# A nanobody against a Sphingomonadales ACT domain

The surface this nanobody covers, on an ACT domain-containing protein from Sphingomonadales, spans a helix bearing both charges, strands displaying a tryptophan and a glutamate, and a short alanine-containing loop. All structures and binding effects described here are computed, not measured.

Target sequence: MTDRITIEYTPNEGATLRLLGLIERRGFRITAISMAEAAGGRHAALTLDLSARGGARALDTLGLQLRRLSDVQWVGAAPRAQLGRHLGEAA

Starting binder: QVQLVETGGGLVQAGGSLRLSCAASGNTSGINRMGWYRQAPGKQRELVAAIDSDGSTLYADSVQGRFTISRDNAKNAVYLQMNSLTPEDTAVYFCNARVDRGGSVSGNQPYWGQGTQVTVSS

Numbering runs sequentially along each chain, without an antibody scheme. Each step edits the reference, meaning the best design so far.

## CDR3 across the helix and strand

The first step is N108Y. Binder Asn108 rests on target Trp74 and hydrogen-bonds to the backbone of Val75 and Ala77. In the prediction, the edit seems to hurt binding. No reliable pose emerges; tyrosine may be unable to replace a compact amide so close to the strand.

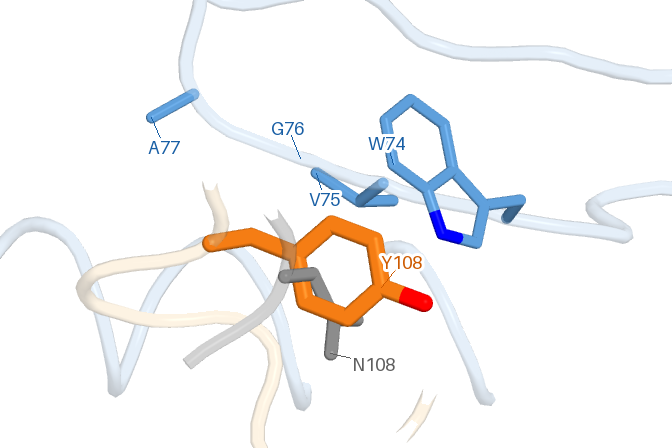
N108Y laid onto the reference pose, with the old side chain gray, the new one orange, and target Trp74, Val75, Gly76 and Ala77 blue. These views use one predicted model apiece and draw its polar contacts as dashes; some don't hold up in repeat predictions, and the text doesn't count them.

S104G removes a binder hydroxyl at a position that hydrogen-bonds to target Asp60. Predicted binding improves greatly, and this variant becomes the reference. Gly104 only grazes the helix, but binder Gly103 gains a backbone hydrogen bond to target Arg67, and binder Val105 reaches target Ile5. Glycine's small size and backbone freedom probably let its neighbors settle closer.

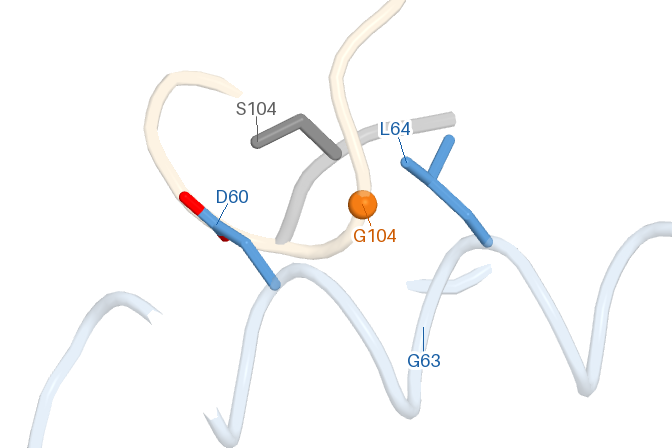
S104G beside target Asp60, Gly63 and Leu64.

G104S/V105I/N108D/P110Q restores that serine and alters binder Val105, nestled against target Ile5, Leu59, Gly76 and Ala77, along with binder Asn108 and Pro110, both on target Trp74. According to the prediction, the binder becomes far worse at holding the target. Its placement is uncertain. Losing the glycine plausibly contributes, but the edits cannot be separated.

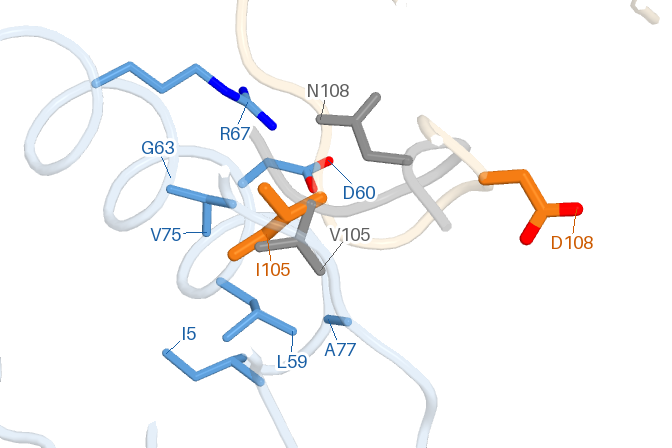
V105I and N108D with target Ile5, Leu59, Asp60, Val75 and Ala77.

G103P/S106N changes binder Gly103 and Ser106, hydrogen-bonded to target Arg67 and Asp60 respectively. In simulations, the variant is predicted to bind far less favorably than the reference and has no dependable pose. Proline may restrict the turn, or asparagine may be too long to reproduce serine's bonding.

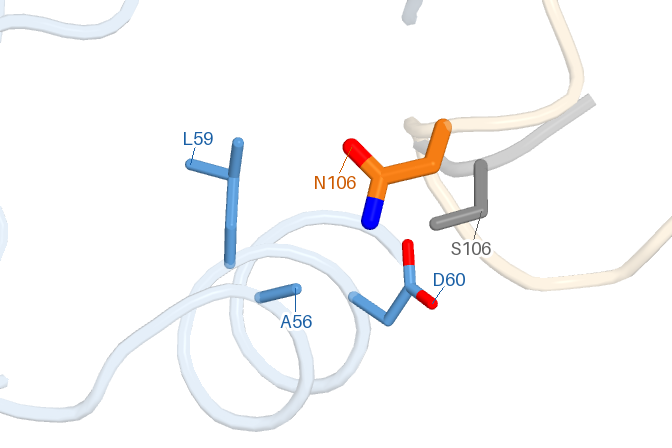
S106N near target Ala56, Leu59 and Asp60.

D100E lengthens binder Asp100, which forms a salt bridge with target Arg67 and leans on Trp74. The edit seems to hurt modelled binding. Glu100 keeps both partners, while binder Gly103 loses its bond to target Arg67. The extra methylene may nudge the loop in this setting, though the contacts do not clearly explain the loss.

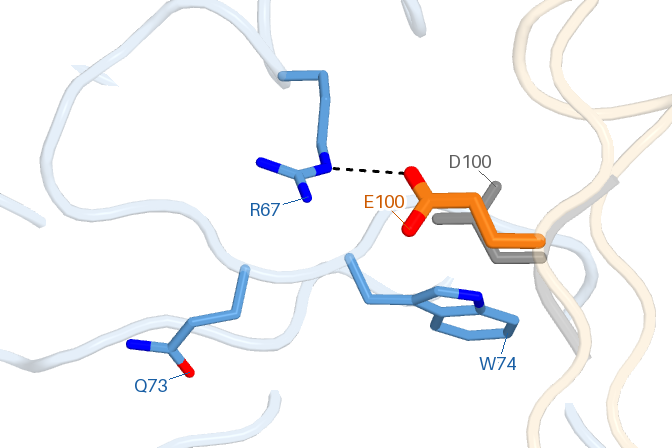
D100E with target Arg67, Gln73 and Trp74.

## CDR1 and CDR2 alongside CDR3

L58I/Y59T/V99G/D100F spans two loops. Binder Leu58 lies on target Ala39 and His43, and binder Tyr59 brushes Ala39 and Arg42. Binder Val99 bonds through its backbone to target Trp74, while binder Asp100 pairs with Arg67. Predicted binding deteriorates sharply, leaving no clear pose. Losing the salt bridge is one plausible cause among several.

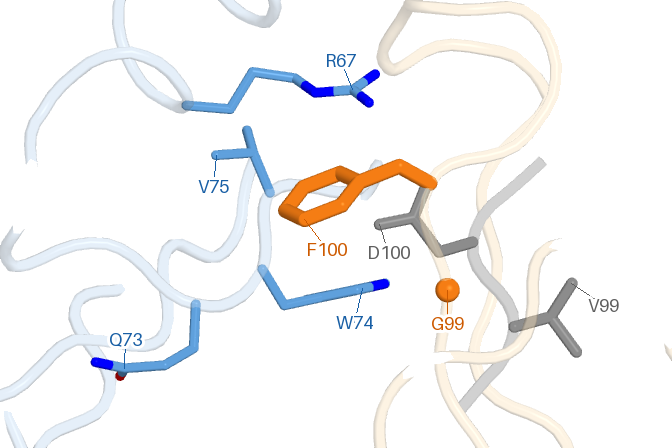
D100F and V99G beside target Arg67, Gln73, Trp74 and Val75.

N32Y replaces binder Asn32, a CDR1 residue that only skims target Trp74. The prediction makes this binder much worse at holding the target and cannot place it reliably. So light an original contact does not explain the result; perhaps the ring lacks room or disturbs the binder's loops.

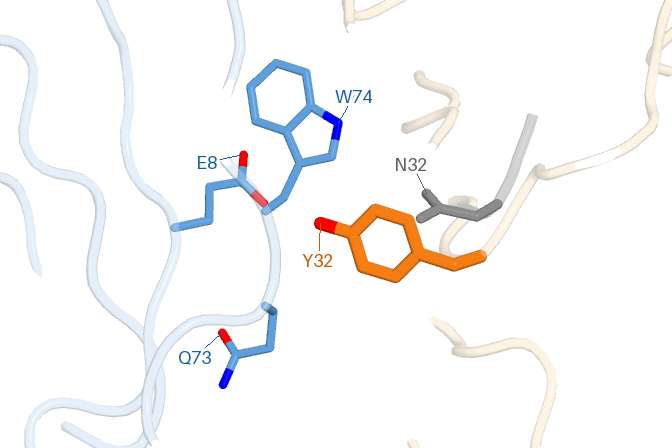
N32Y near target Glu8, Gln73 and Trp74.

L58V/Y59T/R98D/S106A changes the CDR2 pair near target Ala39, plus binder Arg98, which pairs with target Glu8 and lies against Trp74, and binder Ser106, bonded to target Asp60. The modelled variant binds far less favorably, with its geometry unresolved. Aspartate facing a glutamate should be repelled, and alanine lacks serine's hydroxyl, but neither effect is isolated.

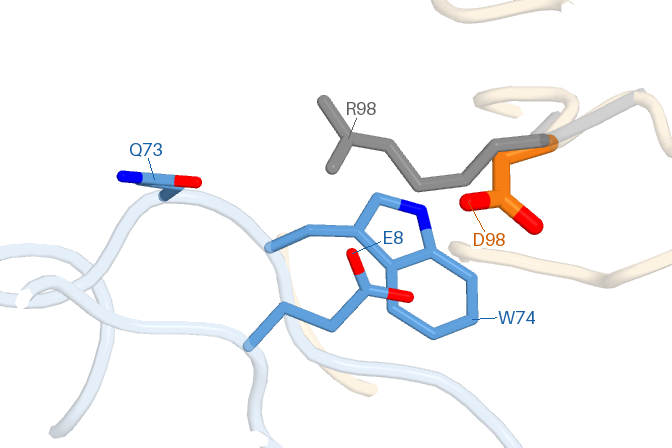
R98D laid onto the reference pose, with target Glu8, Gln73 and Trp74.

## The CDR3 tip and its surroundings

G104E/V105Y enlarges binder Gly104, close to target Asp60, and binder Val105, in the patch around target Leu59. The pair seems to hurt predicted binding badly, and no trustworthy pose results. Glutamate may repel target Asp60, and either side chain could crowd the tip.

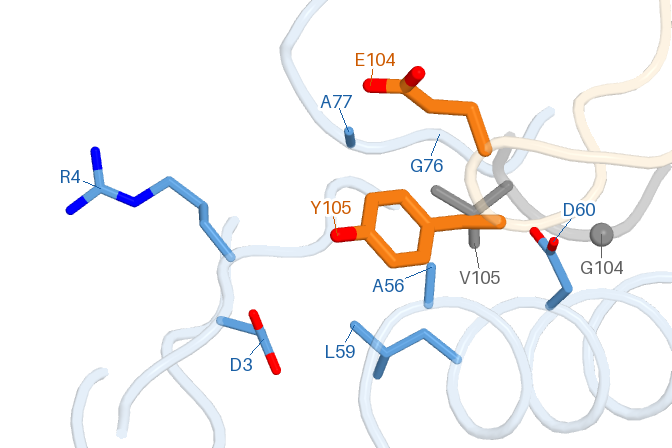
V105Y and G104E among target residues including Leu59, Asp60, Gly76 and Ala77.

N32R/D100Y/V105L/N108Y alters binder Asn32, Asp100 and Asn108, all around target Trp74, and the valine beside target Leu59. Computed binding falls far below the reference, with no settled arrangement. N108Y is already unfavorable alone; further bulk and the loss of the acid facing target Arg67 probably add to the cost.

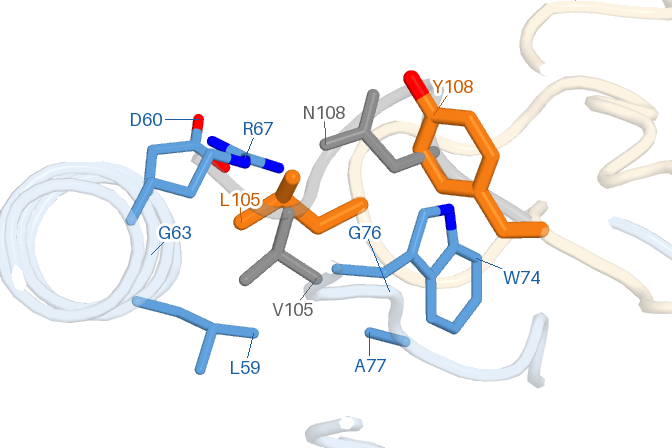
V105L and N108Y with target Leu59, Asp60, Trp74, Gly76 and Ala77.

G103A adds a methyl group to binder Gly103, whose backbone bonds to target Arg67. According to the prediction, the binder is about as good at holding the target, and the reference stays. Ala103 loses that bond and lightly touches target Asp60, suggesting that the bond is dispensable and cannot alone explain the effects of S104G or D100E.

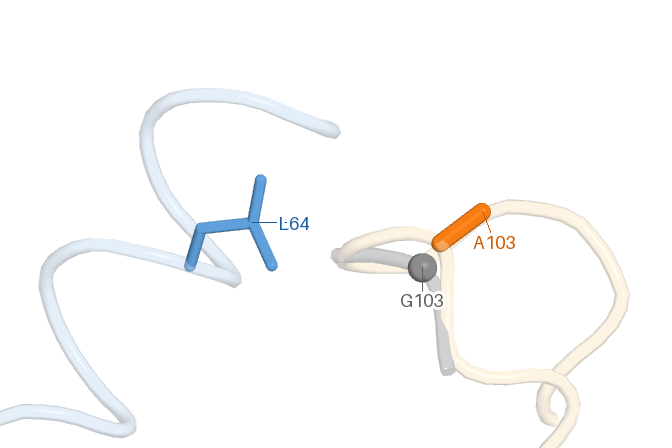
G103A beside target Leu64.

N32Q/L58G/G102N/G104A strips the binder leucine lying on target Ala39 and His43. It also changes light contacts: binder Asn32 by target Trp74, and binder Gly102 and Gly104 by target Leu64 and Arg67. From simulations, the variant is expected to bind much less favorably, and it cannot be positioned with certainty. Lost CDR2 packing or a less flexible CDR3 could be responsible.

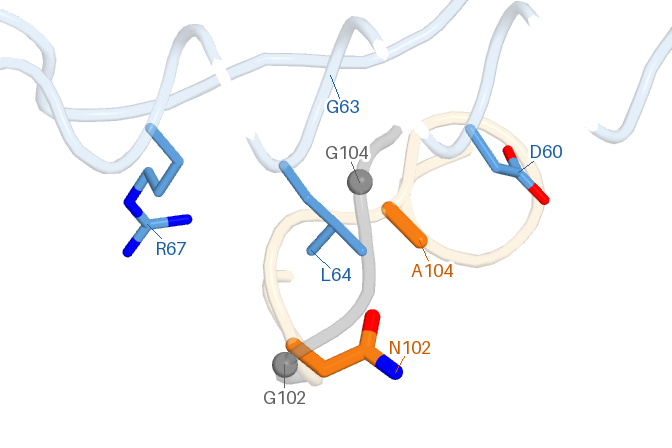
G104A and G102N against target Asp60, Gly63, Leu64 and Arg67.

## The strand face and adjoining contacts

R33N/L58I/G104T/S106E replaces binder Arg33, salt-bridged to target Glu8, binder Leu58 on target Ala39 and His43, and binder Gly104 and Ser106 beside target Asp60. These edits seem to hurt computed binding severely. Without a reliable pose, we can only suspect the lost charge pair, a crowded tip, or the new acid near target Asp60.

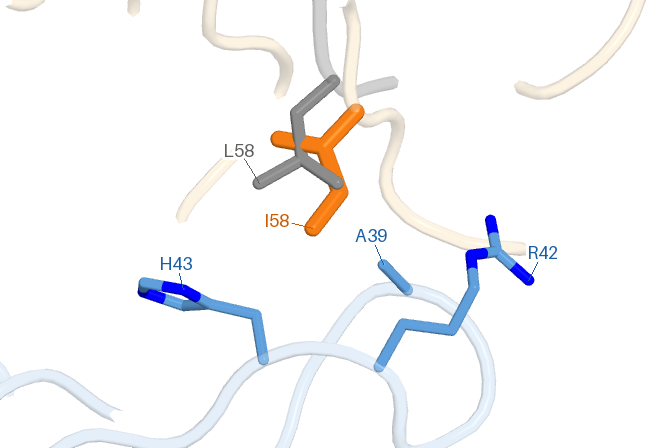
L58I with target Ala39, Arg42 and His43.

Y59T/P110M changes binder Tyr59, in glancing contact with target Ala39 and Arg42, and binder Pro110, on target Trp74. Predicted binding improves, and both edits enter the reference. Thr59 remains peripheral, whereas Met110 lies against target Glu8 as well as Trp74. Methionine's reach is a plausible explanation, although neither edit is tested alone.

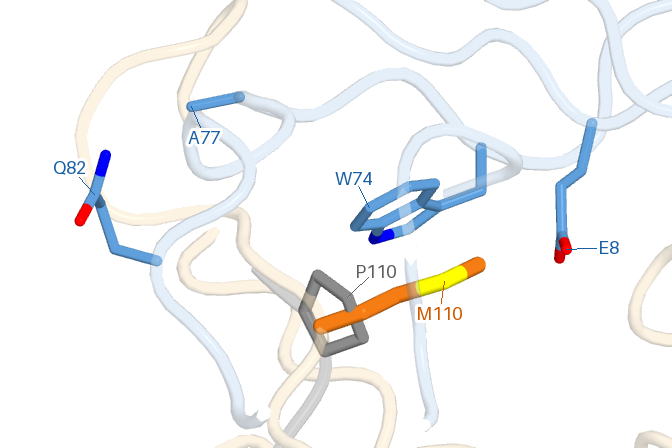
P110M with target Glu8, Trp74, Ala77 and Gln82.

R98F/G104Y puts rings at binder Arg98, the partner of target Glu8 and Trp74, and binder Gly104, beside the helix. The prediction makes the binder far worse at holding the target and offers no firm pose. Phenylalanine cannot form the salt bridge, and tyrosine probably crowds the helix; either could matter.

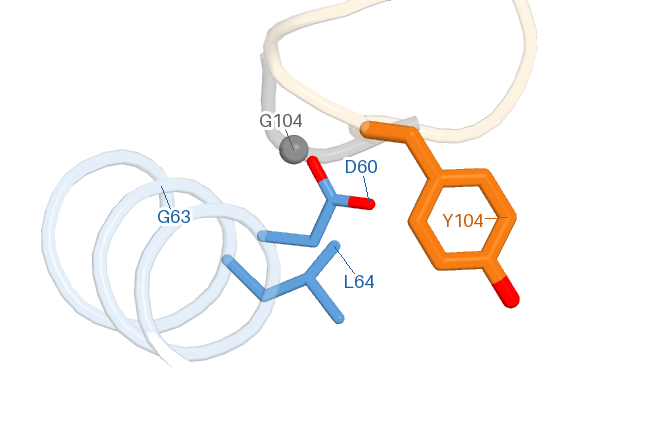
G104Y beside target Asp60, Gly63 and Leu64.

Next comes S56N/T59L/D100E/M110H. Binder Ser56 has no steady partner, and binder Thr59 grazes target Ala39 and Arg42. Binder Asp100 and Met110 share target Trp74 and meet target Arg67 and Glu8 respectively. In simulations of the complex, the variant is predicted to bind more favorably, and it becomes the reference.

The pose shifts. Binder His110 hydrogen-bonds to target Glu8 while staying on Trp74, and binder Leu59 makes a backbone hydrogen bond to target Arg42. Binder Glu100 keeps its salt bridge but leaves the tryptophan, and binder Asn56 still lacks a partner. Elsewhere, binder Asn32 bonds to the backbone of target Gln73 and binder Leu58 reaches target Arg42, while binder Val105 leaves target Ile5 and binder Asn108 loses its bond to target Ala77. Since D100E alone is unfavorable, its companions may outweigh its cost or give it a better setting.

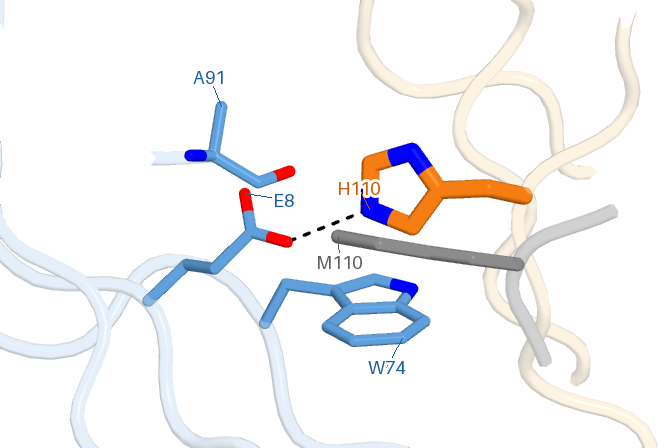
M110H with target Glu8, Trp74 and Ala91.

E100D/G104S/Q109E/H110Q edits binder Glu100, paired with target Arg67; binder Gly104, by the helix; binder Gln109, skimming target Trp74; and binder His110, on target Glu8 and Trp74. Predicted binding deteriorates greatly. Yet Asp100 keeps the salt bridge, Gln110 keeps histidine's partners, and Glu109 stays peripheral. Binder Ser104 now presses on target Asp60, and binder Asn108 regains its bond to target Ala77, but binder Asn32 and Leu58 lose target Gln73 and Arg42 respectively. The serine is a likely contributor, given the effect of S104G alone.

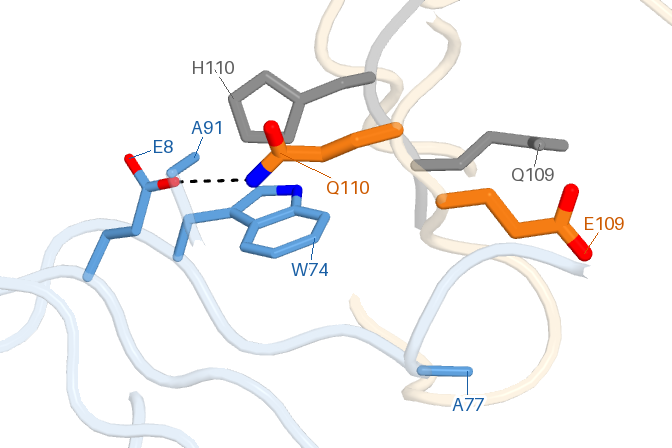
H110Q and Q109E near target Glu8, Trp74, Ala77 and Ala91.

## The whole interface

The best design carries S56N/Y59L/D100E/S104G/P110H and is predicted to bind far better than the starting binder.

Final sequence: QVQLVETGGGLVQAGGSLRLSCAASGNTSGINRMGWYRQAPGKQRELVAAIDSDGNTLLADSVQGRFTISRDNAKNAVYLQMNSLTPEDTAVYFCNARVERGGGVSGNQHYWGQGTQVTVSS

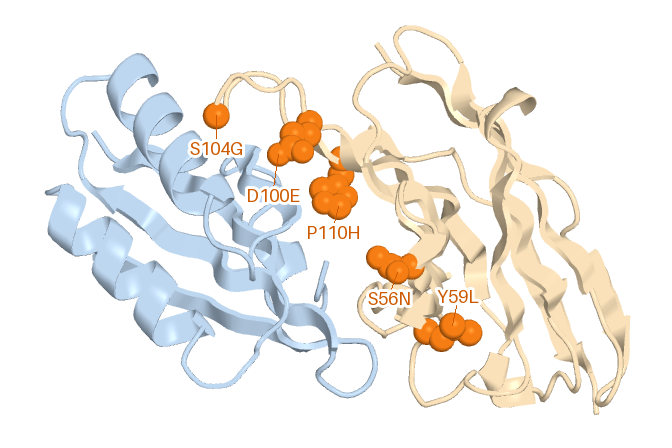
The final complex, with the target pale blue, the binder pale orange, and side chains that differ from the start as orange spheres.

On the strands, the predictions favor binder arginines at 33 and 98 to pair with target Glu8, and packing around target Trp74 from binder Arg98, Asn108 and residue 110. At 110, methionine and histidine each reach Glu8 within improved designs, though contact alone guarantees nothing. Binder Val99 adds a backbone hydrogen bond to the tryptophan.

Along the helix, they favor an acid at binder position 100 for target Arg67, a compact hydrophobic valine at binder 105, and serine at binder 106 for target Asp60. Glycine at binder 104 has the clearest support of any edit. Around target Ala38 to His43, the final model uses binder Leu47 and Leu58 for packing, with the binder's Leu59 backbone and Asp61 side chain engaging target Arg42.

The predictions argue against tyrosine at binder positions 32 and 108, and against a side chain at 104. On the weaker evidence of combined edits, they also discourage removing the charge pairs, enlarging binder Val105, or replacing binder Leu58 or Ser106.